# Fitting a minibinder to a YozE SAM-like domain

The surface this binder covers is largely helical, with aromatic side chains and lysines beside a loop bearing valine and leucine. It belongs to a YozE SAM-like domain-containing protein from Bacillota, and the sequence may represent just one domain.

Target: MAKISFRNWIVKFESVDLPIGDLAKDIKTDSRFPKENDKEIIRRYLRNRRACKDAIETFENAWDYYLKSR

Starting binder: SKELEKARKKVVKNSKKALKKIKKKKKASADDLDELFALIQEFFDIEDKLEDEKELKELKKLSTRVKTAFLTLSFGKSPKEVKDLLSN

The predicted pose of the binder on its target:
């Protein structure tokens, strides 16, 4: 069984009316979102796209939950 | 299949019980968060397998409520805030 990627995992939360849901919707429609399943690569991408501090913090928290789900 | 239907009924029952319990509390415990997280994983497994559109739509409504509760409490908010967000 292949491991689910962070991107495919996070989009499952798009329906939630909280910051992580907004992040999930943005990621779902972002064709340039990194294909690598690597925290540092994704964090750098978000910073380069000028994601706000709240969005970066939301990503950090989401990544911790993602690791627990694996 | 019979196994999938059993799993669906179980997660629905346990999710409703867990949400009702959370709404009555003044403070969520680590055990409450672990329970909600486990239910979310069960929803993922079942949602990938369900073929009936109506059952899937209803299951996703409940899983969204559980996900909302889990994330709200995980970000340090209170069971009261969960109750307010899920007040329907």
């Amino acid at each position: 069984m292949a491991k689910i990627s962070f991107r495919n995992w996070i989009v499952k939360f798009e329906s939630v009316d909280l910051p992580i849901g907004d992040l999930a919707k943005d990621i779902k429609t972002d064709s340039r979102f990194p294909k690598e399943n690597d925290k540092e690569i994704i964090r750098r991408y978000l910073r380069n796209r000028r994601a706000c501090k709240d969005a970066i913090e939301t990503f950090e928290n989401a990544w911790d939950y993602y690791l627990k789900s694996r | 299949s019979k196994e999938l239907e059993k799993a669906r009924k179980k997660v629905v029952k346990n999710s409703k019980k867990a949400l009702k319990k959370i709404k009555k509390k003044k403070k969520a415990s680590a055990d409450d968060l672990d329970e909600l997280f486990a239910l979310i994983q069960e929803f993922f497994d079942i949602e990938d397998k369900l073929e009936d559109e109506k059952e899937l739509k209803e299951l996703k409504k409940l899983s969204t409520r559980v996900k909302t509760a889990f994330l709200t409490l995980s970000f340090g908010k209170s069971p009261k805030e969960v109750k307010d967000l899920l007040s329907n």

The binder meets this surface with its second and third helices. All structures and outcomes here are computed, not measured. Each step mutates the incumbent, the best binder so far.

## 1. I40V/F70L

Can two hydrophobic side chains shrink, when I40 only grazes the target's F13 and F70 rests against its Y65?

The predicted effect is neutral, so the starting design stays. V40 makes no steady contact and L70 still meets Y65, suggesting leucine can cover that ring. Elsewhere, binder L71 gains target F13, while binder S74 loses its hydrogen bond to Y65.

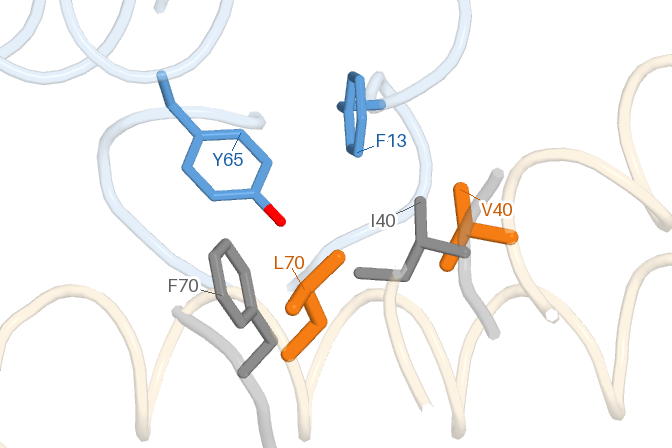
I40V/F70L near target F13 and Y65, with old side chains gray, new ones orange and target residues blue. Here and below, any dashes link polar atoms that lie close in one sampled model; a bond that most other predictions lack is treated as absent in the text.

## 2. Q41D/F44M

Q41 touches the target's S69, and F44 lies against its W9, K12 and F13. What do aspartate and methionine do here?

The score is about level. The binder shifts: M44 retains only K12, and D41 takes over the salt bridge to K12 from binder D48. Other binder residues pick up W9 and F13, perhaps compensating for the missing ring.

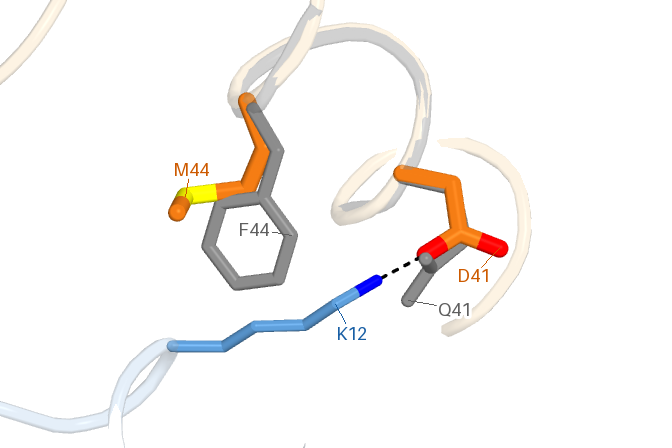
Q41D/F44M near target K12, with the old binder laid onto the new pose.

## 3. Q41L/F70K

What if Q41, beside the target's S69, turns hydrophobic while F70, on its Y65, turns charged?

The calculation disfavors the pair and cannot place the binder reliably. Lysine may cover tyrosine poorly, though leucine could also be responsible.

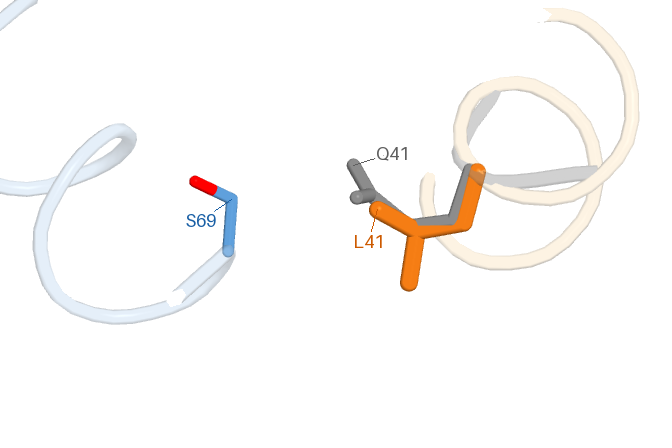
Q41L near target S69, laid onto the earlier pose.

## 4. F44N/K67H

K67 lies along the target's F13 and V16 and hydrogen-bonds to its K12 backbone. Can histidine replace it while asparagine replaces F44, the ring against W9, K12 and F13?

This variant is inferior by the score, with no dependable pose. Both mutations plausibly remove nonpolar surface from around F13.

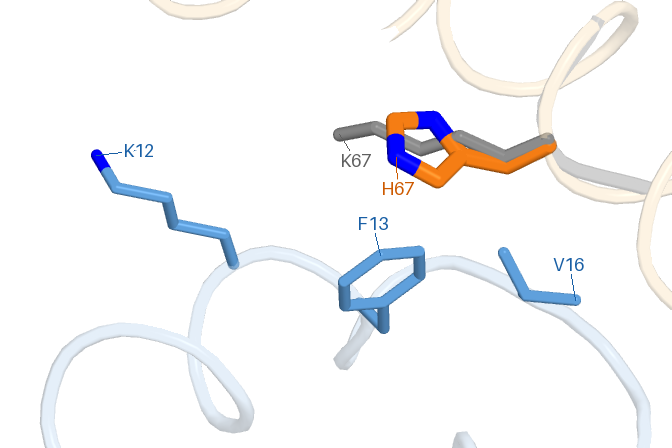
K67H near target K12, F13 and V16, laid onto the earlier pose.

## 5. F44N/D48H

How does that asparagine fare when paired with histidine at D48, which forms a salt bridge with the target's K12?

The predicted effect is negative, and the binder's placement is uncertain. Giving up both the ring and the negative charge probably leaves little to hold K12.

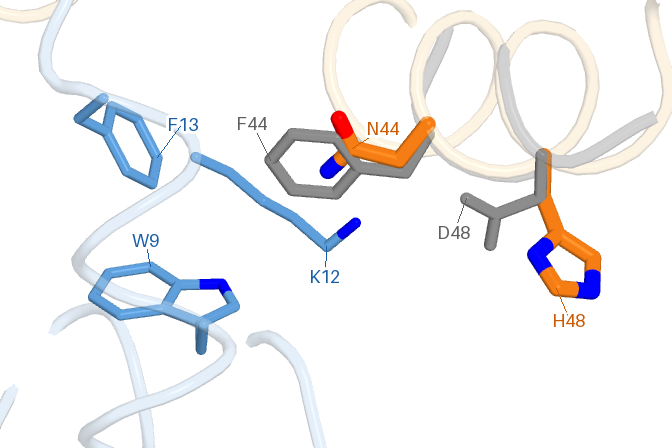
F44N/D48H near target W9, K12 and F13, laid onto the earlier pose.

## 6. I40V/K67R

Can arginine take K67's place against the target's K12, F13 and V16, while I40, at the edge of F13, shrinks?

The pair is disfavored, and no trustworthy pose emerges. I40V was tolerated in step 1, so suspicion falls on arginine, whose broad tip may fit poorly despite preserving the charge.

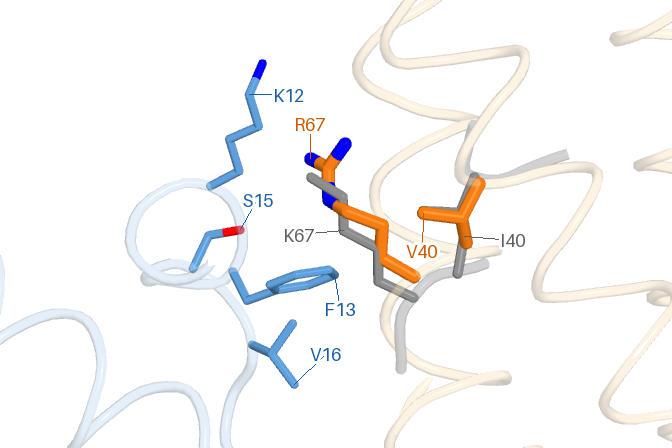
I40V/K67R near target K12, F13, S15 and V16.

## 7. K67A/T72S

What happens if K67 loses its reach to the target's K12 and V16, and T72, just brushing L18, becomes serine?

The calculation is essentially indifferent. A67 still touches F13 and S72 still brushes L18, though binder T64 loses its hydrogen bond to target S15. Lysine thus seems dispensable, and histidine and arginine may suffer from their shapes.

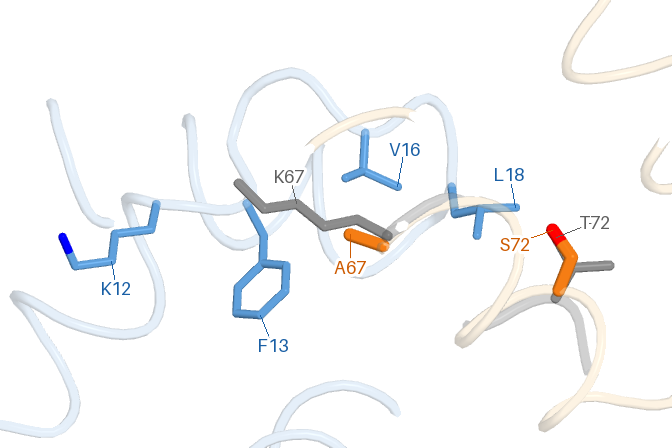
K67A/T72S near target K12, F13, V16 and L18.

## 8. F70L/L71N

L71 nestles among the target's V16, L18 and I20. Can it become polar while F70, on Y65, becomes leucine?

By the score, the result is inferior, and its pose is unresolved. Since F70L was tolerated earlier, the likelier cause is asparagine's amide facing a hydrophobic patch.

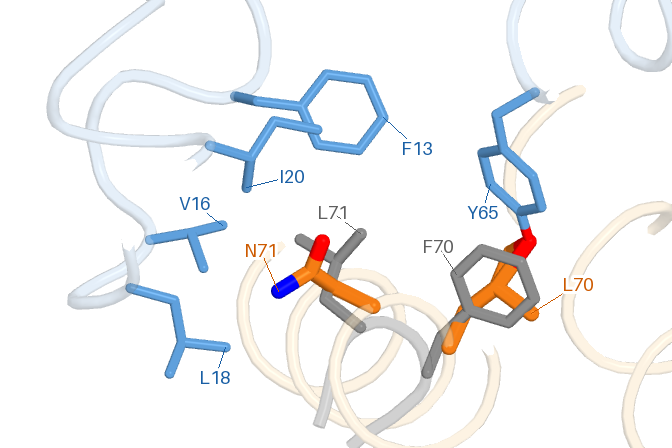
F70L/L71N near target F13, V16, L18, I20 and Y65.

## 9. D48L/K67H

D48 and K67 reach the target's K12 through its side chain and backbone, respectively. Will leucine and histidine serve?

The calculation disfavors them and settles on no clear arrangement. Leucine cannot form the salt bridge and histidine may fit awkwardly, but their effects cannot be separated.

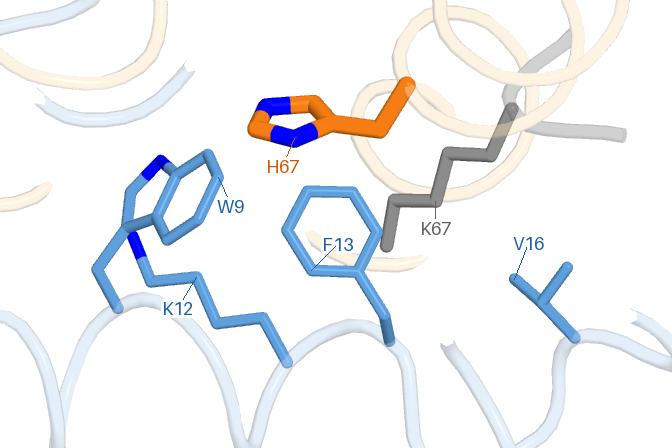
K67H near target W9, K12, F13 and V16.

## 10. T72Y/S74W

Is there room for large rings at T72, near the target's L18, and S74, which hydrogen-bonds to its Y65?

The predicted effect is negative, without a credible docking. Tryptophan may crowd the close approach that serine allows, although tyrosine could contribute.

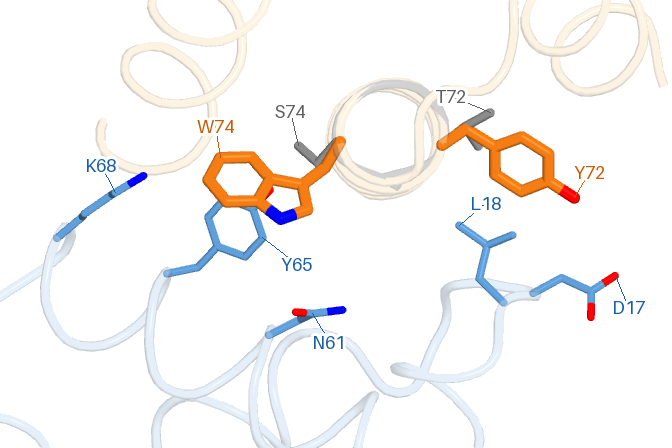
T72Y/S74W near target D17, L18, N61, Y65 and K68, laid onto the earlier pose.

## 11. F37L/F70V

F37 leans on the target's K68 and S69, and F70 on its Y65. Can smaller aliphatic side chains replace both?

They prove inferior by the score, leaving the pose in doubt. Together they may cover too little of this end of the target.

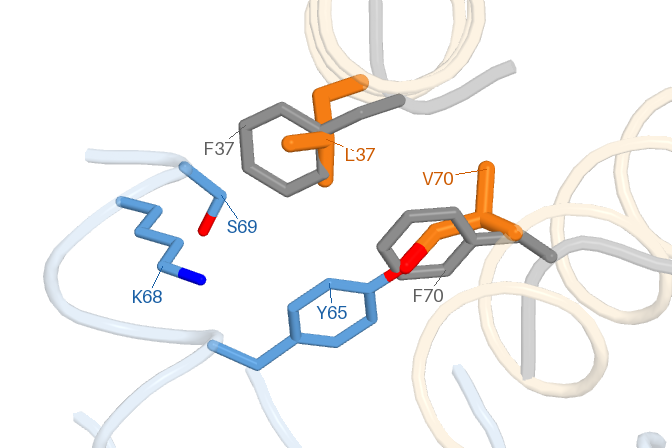
F37L/F70V near target Y65, K68 and S69.

## 12. Q41N/F75Y

What about shortening Q41, by the target's S69, and adding a hydroxyl to F75, against its N61?

The score hardly moves, but the pose is unreliable, so contacts cannot explain the tie. The starting design remains the incumbent.

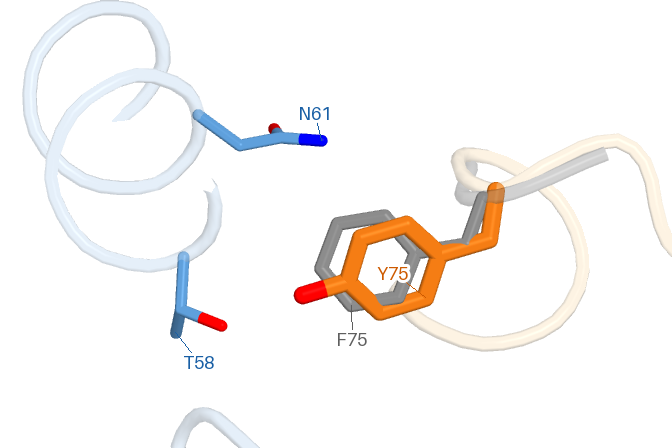
F75Y near target T58 and N61.

## 13. L71V/F75R

Suppose L71, on the target's V16, L18 and I20, becomes valine, and F75, on N61, becomes arginine. What follows?

The calculation strongly favors this pair, which becomes the incumbent. V71 contacts F13, L18 and I20. R75 keeps N61 while adding a salt bridge to target E57 and a hydrogen bond to T58. Elsewhere, binder L85 reaches L18, and binder S74 moves its hydrogen bond from Y65 to N61. Arginine appears to suit this polar, acidic patch, but neither mutation is tested alone.

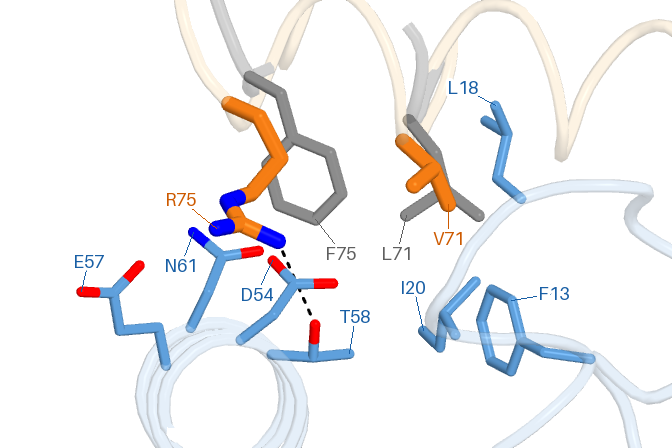
L71V/F75R near target F13, L18, I20, D54, E57, T58 and N61.

## 14. F44L/S74N

In the new incumbent, F44 touches the target's K12 and F13, while S74 sits against N61 and Y65. Can leucine and asparagine substitute?

The predicted effect is strongly negative, and no firm pose remains. Leucine offers less surface than the ring, and asparagine may be too bulky for serine's place.

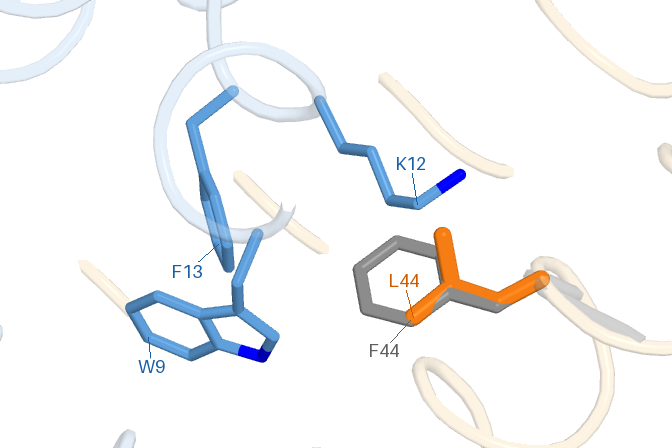
F44L near target W9, K12 and F13, laid onto the earlier pose.

## 15. F70L/V71A

Can V71, against the target's F13, L18 and I20, shrink further while F70, on Y65, becomes leucine?

This design is far inferior by the score and cannot be placed with confidence. Alanine probably underfills the hydrophobic patch, though F70L may also cost more in this background.

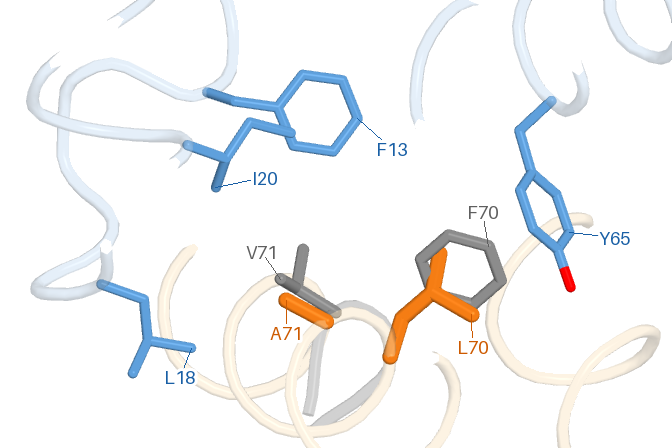
F70L/V71A near target F13, L18, I20 and Y65.

## 16. Q41E/F44W

Q41 now only skims the target's W9 and S69, while F44 meets K12 and F13. What do glutamate and tryptophan bring?

The pair is strongly favored and is carried forward. E41 lies against the target's R70 and hydrogen-bonds to its backbone. W44 spans W9, K12 and F13, and binder F37 also gains W9. The larger ring plausibly covers this aromatic patch more fully, although the two mutations share the credit.

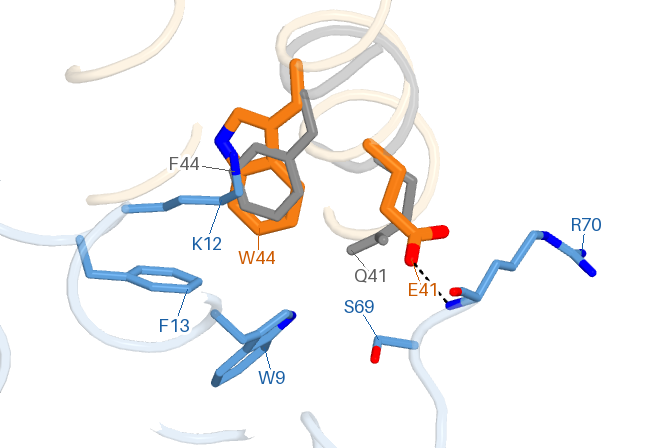
Q41E/F44W near target W9, K12, F13, S69 and R70.

## What this target wants

The best design overall carries Q41E/F44W/L71V/F75R. It is far superior to the start by the score, and its interface is confidently predicted.

Final binder: SKELEKARKKVVKNSKKALKKIKKKKKASADDLDELFALIEEFWDIEDKLEDEKELKELKKLSTRVKTAFVTLSRGKSPKEVKDLLSN

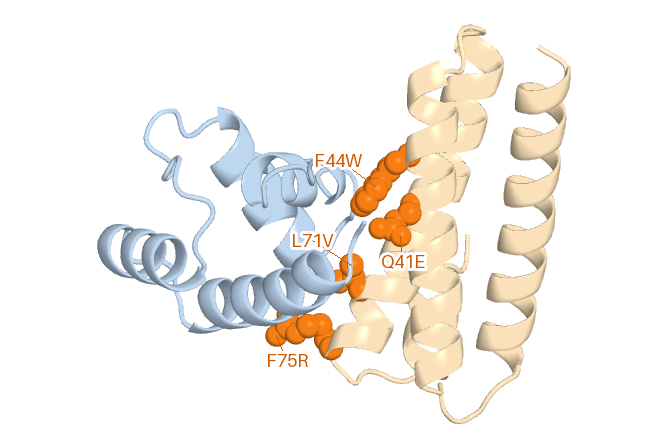
The final complex, with the target pale blue, the binder pale orange and side chains differing from the start as orange spheres.

On the binder's second helix, the predictions favor a large aromatic at 44 over the target's W9, K12 and F13, together with glutamate at 41 reaching R70. F37 stays, covering W9, Y65, K68 and S69.

On the third helix, they favor valine at 71 against the target's F13, L18 and I20, paired with arginine at 75 for E57, T58 and N61. The design also retains F70 on Y65, a small S74 bonding to N61, T64 bonding to S15, and K67, although alanine was tolerated there earlier.

The calculations suggest avoiding asparagine or leucine at 44, histidine or arginine at 67, lysine or valine at 70, asparagine or alanine at 71, and larger side chains at 74. Every mutation is tested in a pair, so these preferences remain inferences about predicted binding.